# Substitutions in a minibinder against mannose-6-phosphate isomerase

The target is mannose-6-phosphate isomerase from Phycisphaerae.

Target sequence: MTIEPINLDEKLSQFDKTWTPHIIAQLNGQQVKLAKLEGELTWHDHANEDELFLVLTGRLRMQMQDESGTITEQLIEPGEIIVIPRGLQHNPIADPGTSVMLFEPEATKHTGEKMLERTVTDQQWI

Starting binder sequence: HLSEAEREAERQRKRRKIREKLRNDLERYENWKAKEIEIARKAGASPEELKALEEELQRYYEEFKEQAEKVAERLLRRVQ

Folding the sequences together gives this model.
Amino acid sequence: MTIEPINLDEKLSQFDKTWTPHIIAQLNGQQVKLAKLEGELTWHDHANEDELFLVLTGRLRMQMQDESGTITEQLIEPGEIIVIPRGLQHNPIADPGTSVMLFEPEATKHTGEKMLERTVTDQQWI
Amino acid sequence: HLSEAEREAERQRKRRKIREKLRNDLERYENWKAKEIEIARKAGASPEELKALEEELQRYYEEFKEQAEKVAERLLRRVQ
Repeated sequence: MTIEPINLDEKLSQFDKTWTPHIIAQLNGQQVKLAKLEGELTWHDHANEDELFLVLTGRLRMQMQDESGTITEQLIEPGEIIVIPRGLQHNPIADPGTSVMLFEPEATKHTGEKMLERTVTDQQWI
Repeated sequence: HLSEAEREAERQRKRRKIREKLRNDLERYENWKAKEIEIARKAGASPEELKALEEELQRYYEEFKEQAEKVAERLLRRVQ
């Protein structure tokens, strides 16, 4: 069995749809995903997982809101990461041509809920 | 099994697609810049604010162009 490197440029060339993570690798219960981002997504949080964003191209503006309602903003440029802790409200905004790598747990469940299982299986490996 | 002529044609098709995507991405970015400036103008941005926005967007465009050109170069080198 041969372990091969994964070329990110080639993987990114395989899709164009924005705001759609694609799985490229899995390790230690975590998934490595690629996504293309453009414009503003929406305010949201993730109750059960932290999320890592690594910016590969473009520019990501991450807006975050704490429990007091205070909003802060960070710019993440190529070669930089940001980790969004679970429960933190955030709103990503991206220039055209922005691509990121995501690192986050598999959306498998300890409870066996079918909606979570379908969400994981609906994301495409590439 | 592809012949050598068919393999070369496929390589040239891949190269054309890479170059076309680069051109399209740069055009889309330029169009986005123009839209951002117009949105700010319609929202009442002062001449000084518009100038600062134009300079900021031009810096980001130049950085994006450099990144996109390097990506295209790496992809072209990998065409088999």

Every structure and binding effect described here is computed, not measured.

1. Predicted affinity following R to K at position 23 turns out about the same. Neither side chain makes a steady target contact from this spot on the binder's first helix, and both are positive. The starting sequence remains the working design.

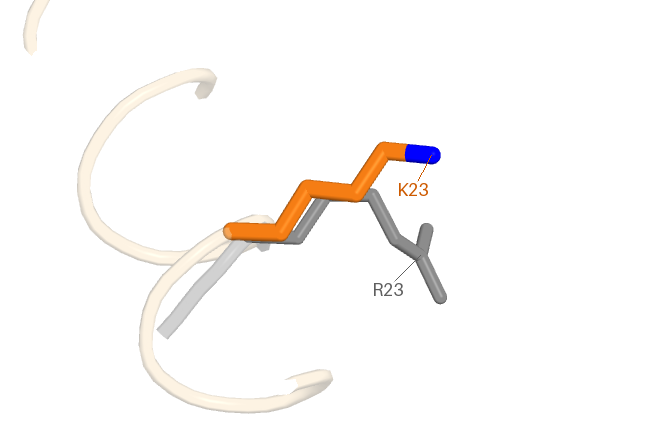
R to K at position 23, with no target residue near enough to draw; close-ups show old side chains gray, new ones orange and target residues blue. Throughout, dashed lines are the polar contacts of just the one model drawn; a bond that most other predictions lack is treated as absent in the text.

2. When F to H at position 64, V to I at 71 and R to F at 78 are applied, modelled binding weakens sharply. In the second helix, F64 rests on target G97, V71 on target D9, and R78 on target N7 and E10, forming a salt bridge with the latter. Phenylalanine cannot keep that bridge, and histidine offers a smaller, more polar ring. The variant has no reliable placement, so the blame cannot be divided, and it is dropped.

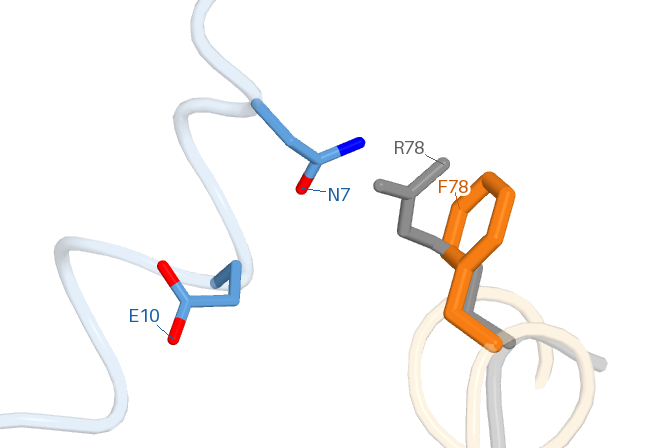
R to F at position 78, with target N7 and E10.

3. For E to K at position 63, the model expects binding to rise. The second-helix glutamate has no steady partner, whereas lysine forms a salt bridge with target E77. Binder Y60 also shifts its hydrogen bond from target R59 to E77 and packs against both. A positive charge facing this acid probably explains the gain. This variant becomes the working design.

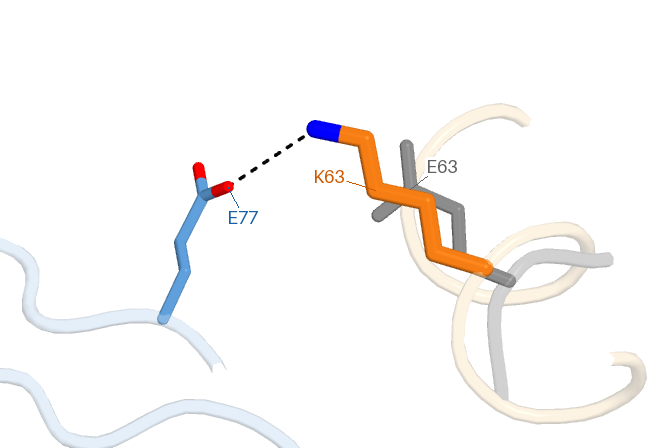
E to K at position 63, with target E77.

4. V to I at position 71 leaves predicted binding essentially as it is. Both branched hydrophobic side chains lie against target D9, and the extra carbon brings no new partner. The working design keeps valine.

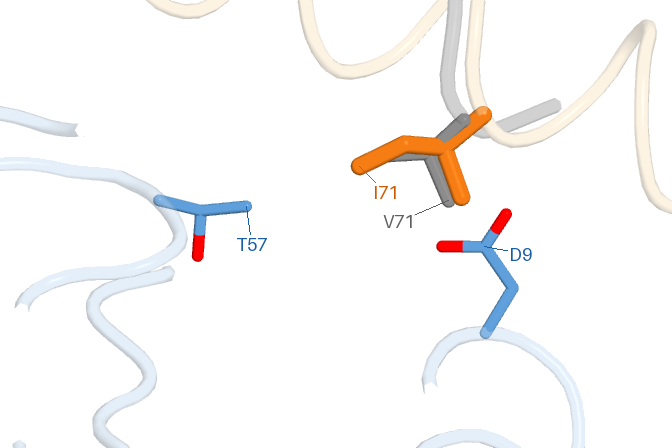
V to I at position 71, with target D9 and T57.

5. Computed affinity following W to F at position 32, Y to E at 60 and R to N at 78 turns out far lower. The substitutions shrink the first-helix ring covering target D95 and P96, replace the hydrogen-bond donor to target E77 with a like charge, and remove the charge paired with target E10. Any of these could matter. No dependable complex emerges, and none is kept.

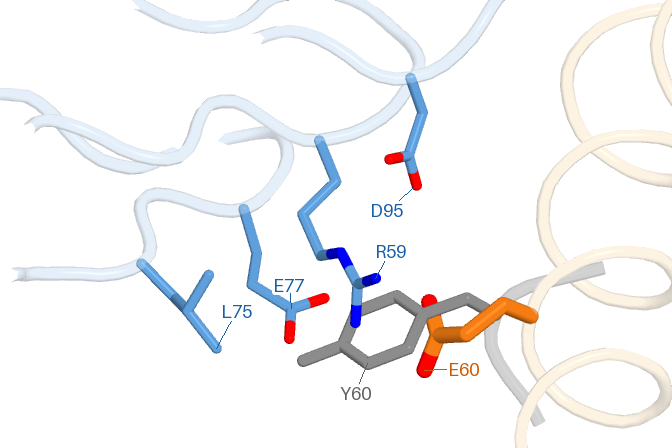
Y to E at position 60, with target R59, L75, E77 and D95.

6. With R to Y at position 28, Y to H at 29, R to Q at 74 and L to R at 75, the predicted association weakens greatly. The two arginines supply salt bridges to target E38 and D9, which neutral replacements cannot form. Binder Y29 hydrogen-bonds to target D95, and binder L75 packs against target D9 and E10. With both helices altered and the placement uncertain, no single cause stands out. The variant is discarded.

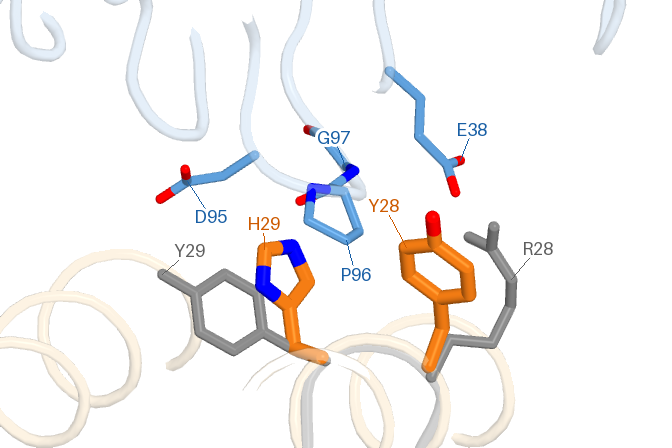
Y to H at position 29 and R to Y at 28, laid onto the earlier design's pose, with target E38, D95, P96 and G97.

7. For Q to N at position 67, the model expects binding to fall steeply. The glutamine, midway along the second helix, lies against target P78. Asparagine keeps the amide but is one carbon shorter, which may cost support that this particular design needs. The model cannot place the variant with confidence, and Q67 stays.

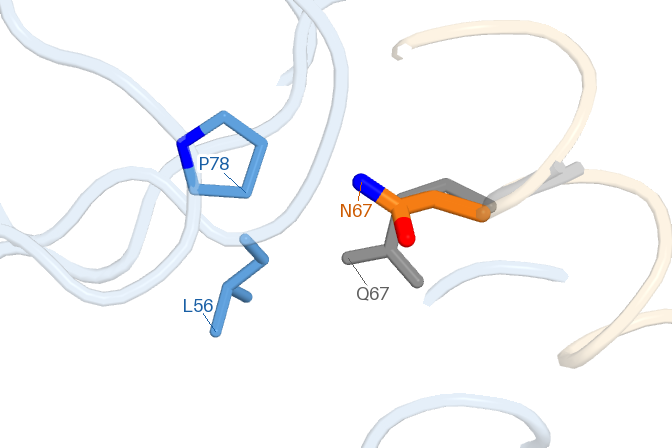
Q to N at position 67, laid onto the earlier design's pose, with target L56 and P78.

8. L to A at position 75 severely weakens predicted binding. The binder's leucine lies across target D9 and E10; even acidic residues offer carbon atoms for packing. Alanine probably cannot reach them, and no convincing complex remains. Leucine is retained.

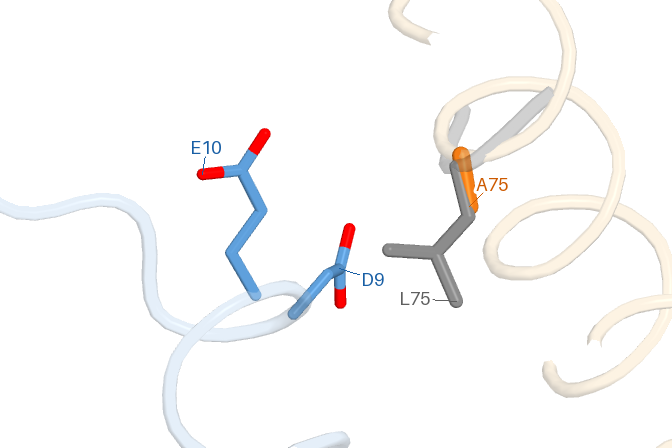
L to A at position 75, laid onto the earlier design's pose, with target D9 and E10.

9. Modelled affinity following K to R at position 63 turns out lower. Arginine still forms the salt bridge with target E77, so the contacts do not explain the loss. Its broader charged group may fit less comfortably. The working design keeps lysine.

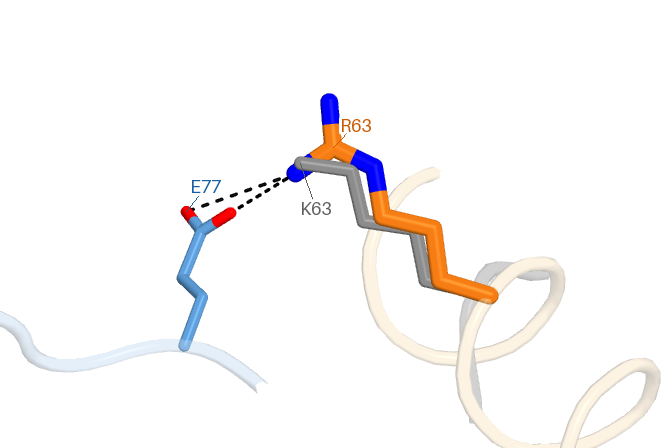
K to R at position 63, with target E77.

10. When E to Y at position 56 is applied, the modelled interaction weakens drastically. This second-helix glutamate forms a salt bridge with target R59. Tyrosine removes the charge and adds bulk, either of which could explain why the binder no longer finds a clear position. E56 stays.

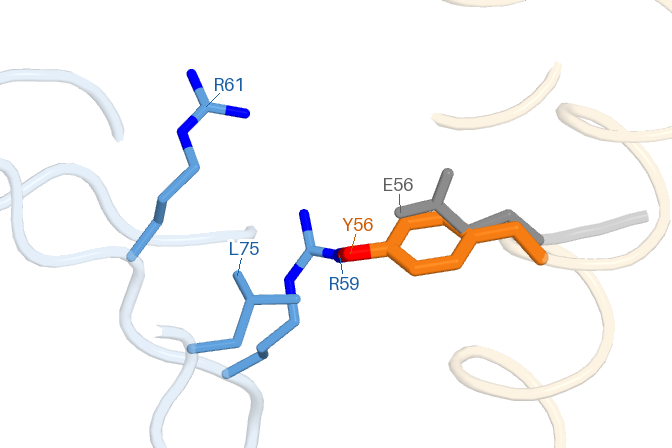
E to Y at position 56, with target R59, R61 and L75.

11. For R to K at position 28, E to D at 56 and Y to I at 60, the model expects a large fall in binding. The first two preserve the charges facing target E38 and R59 but shorten their reach. Isoleucine lacks the ring and hydroxyl that Y60 presents to target R59 and E77. The complex is too uncertain to show which loss matters, and the variant is set aside.

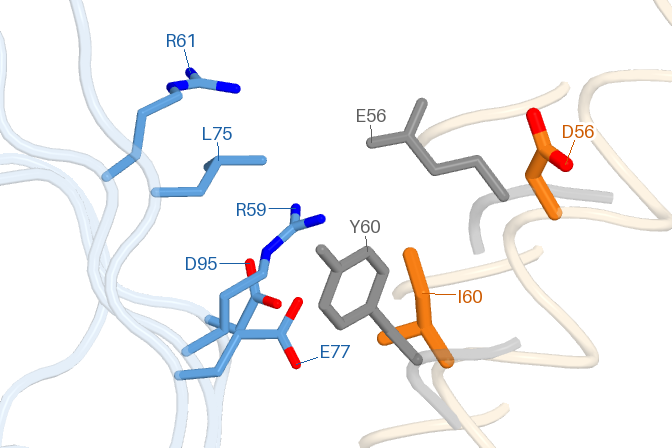
Y to I at position 60 and E to D at 56, with target R59, R61, L75, E77 and D95.

12. Together, R to K at position 28, A to Q at 68 and V to I at 71 strengthen predicted binding. K28 preserves the salt bridge with target E38, and I71 still packs on target D9. In the second helix, Q68 just grazes target T57, where alanine has no steady contact. Isoleucine alone makes little difference in variant 4, but the source of this gain is not isolated. The tolerance of K28 suggests that variant 11 suffers mainly at position 56 or 60. All three substitutions enter the working design.

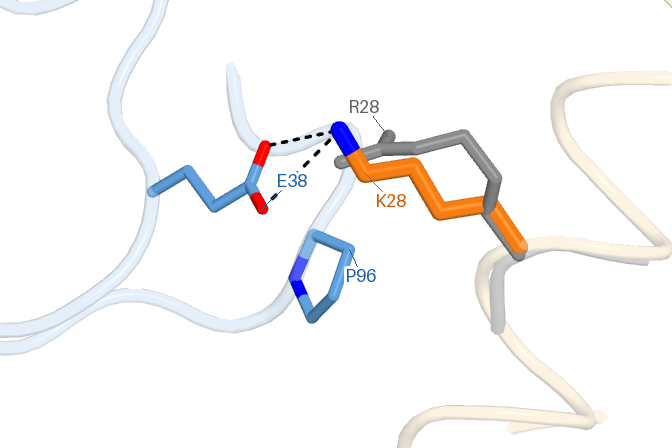
R to K at position 28, with target E38 and P96.

13. Predicted affinity following K to M at position 33, A to P at 34, E to A at 48 and E to G at 62 turns out higher. The first two lie in the first helix and the others in the second, and none steadily touches the target before or after. The contacts leave the gain unexplained. Proline and glycine usually destabilize helices, so this is no general recipe, but all four are carried forward.

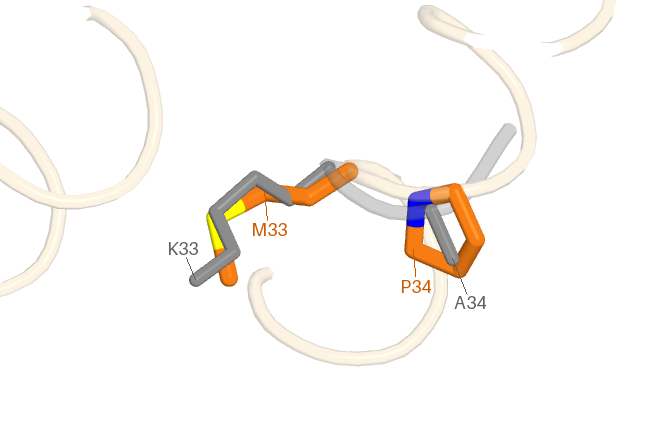
K to M at position 33 and A to P at 34, with no target residue near enough to draw.

14. When R to Y at position 59, Q to N at 67 and E to G at 73 are applied, predicted binding persists almost unchanged. Binder positions 59 and 73, on the second helix, have no steady target contact either way. Q67 by now hydrogen-bonds to the backbone of target L56 and packs on target T57 and P78. N67 keeps the bond but loses the packing, while binder Q68 settles against T57. That compensation may explain the contrast with variant 7, although other residues differ too. The working design is unchanged.

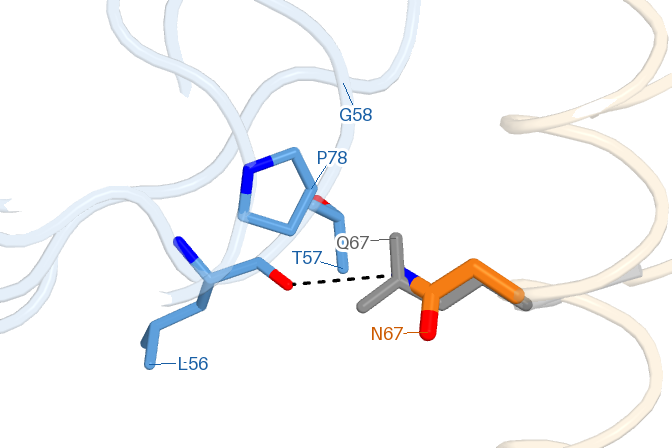
Q to N at position 67, with target L56, T57, G58 and P78.

15. For E to W at position 56, L to A at 57 and R to D at 74, the model expects binding to drop heavily. Binder E56 pairs with target R59, which binder L57 only brushes, and R74 pairs with target D9. Tryptophan removes one charge pair, echoing variant 10, and aspartate turns the other into a likely repulsion. No trustworthy placement remains to separate these effects, and the variant is dropped.

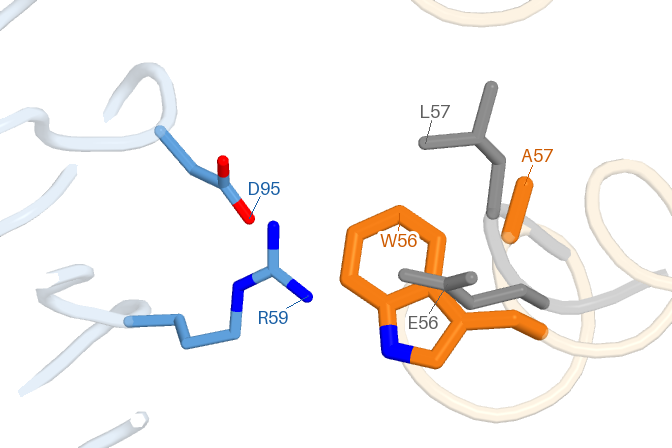
E to W at position 56 and L to A at 57, with target R59 and D95.

16. I to L at position 71 weakens computed binding. Leucine still packs on target D9, and binder Q67 even gains a hydrogen bond to the backbone of target G58, so the contacts give no clear cause. Valine and isoleucine both branch next to the backbone, a shape that may fit better here. I71 stays.

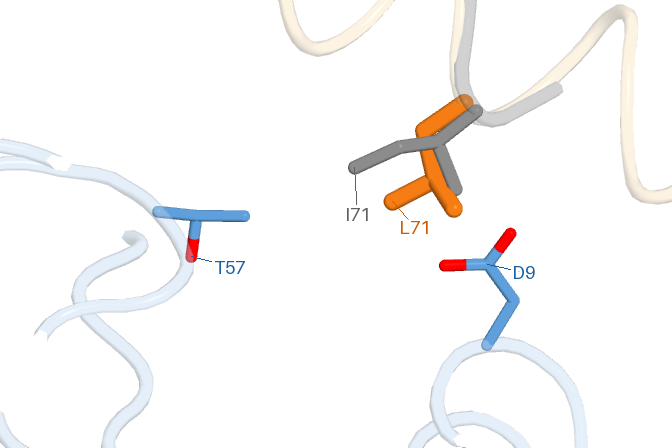
I to L at position 71, with target D9 and T57.

17. Modelled affinity following K to Q at position 21, W to N at 32 and Y to H at 60 turns out much lower. In the first helix, Q21 removes a like charge near target K36 and skims target D16, while N32 keeps contact with target P96 but loses D95. H60 packs on and hydrogen-bonds to target R59 but no longer engages E77. The losses from the two large rings plausibly outweigh any relief of repulsion. None of the three is kept.

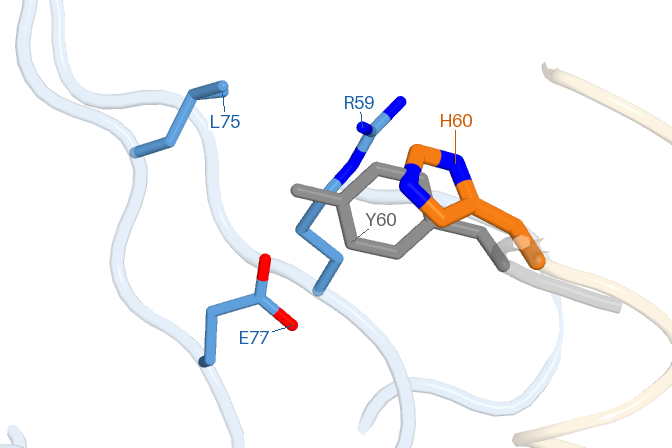
Y to H at position 60, with target R59, L75 and E77.

18. When R to A at position 16 is applied, predicted binding stays about level. Neither residue steadily contacts the target from this part of the first helix, consistent with the charge being dispensable. The working design keeps arginine.

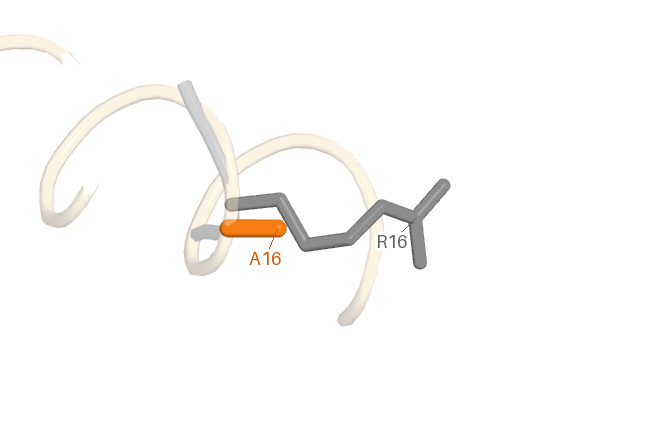
R to A at position 16, with no target residue near enough to draw.

The best design overall is variant 13, which also carries the substitutions of variants 3 and 12. Its interface is modelled with confidence, and its predicted binding is far better than that of the starting design.

Final binder sequence: HLSEAEREAERQRKRRKIREKLRNDLEKYENWMPKEIEIARKAGASPAELKALEEELQRYYGKFKEQQEKIAERLLRRVQ

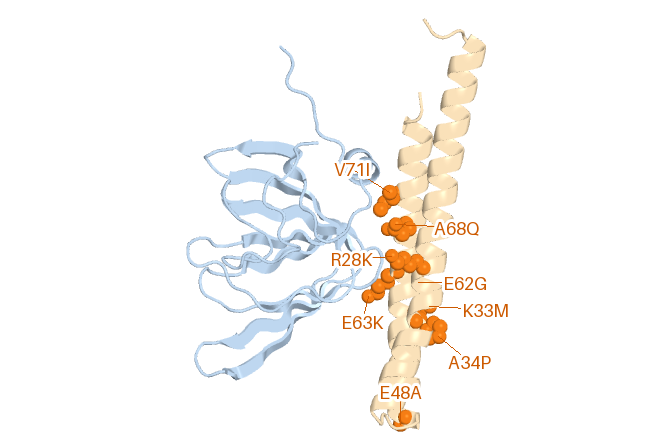
The final complex, with the target pale blue, the binder pale orange and side chains that differ from the start as orange spheres.

Against this target, the predictions favor complementary charges spread along both binder helices: lysine or arginine at 28 for target E38, glutamate at 56 for target R59, lysine in preference to arginine at 63 for target E77, and arginines at 74 and 78 for target D9 and E10.

Between these charges they favor close packing. Binder Y29, W32 and F64 cover the target loop from D95 to G97, and Y60 spans target R59 and E77. Binder L75 lies across target D9 and E10, with isoleucine or valine at 71 beside D9. Glutamine is the safer amide at 67, where it reaches the backbone of target L56 and packs on T57 and P78. The support for positions 29, 32, 60, 64, 74 and 78 comes only from contacts and combined substitutions.

The predictions disfavor an aromatic residue at 56, alanine at 75, leucine at 71, and combinations that shrink the interface rings or strip out salt bridges.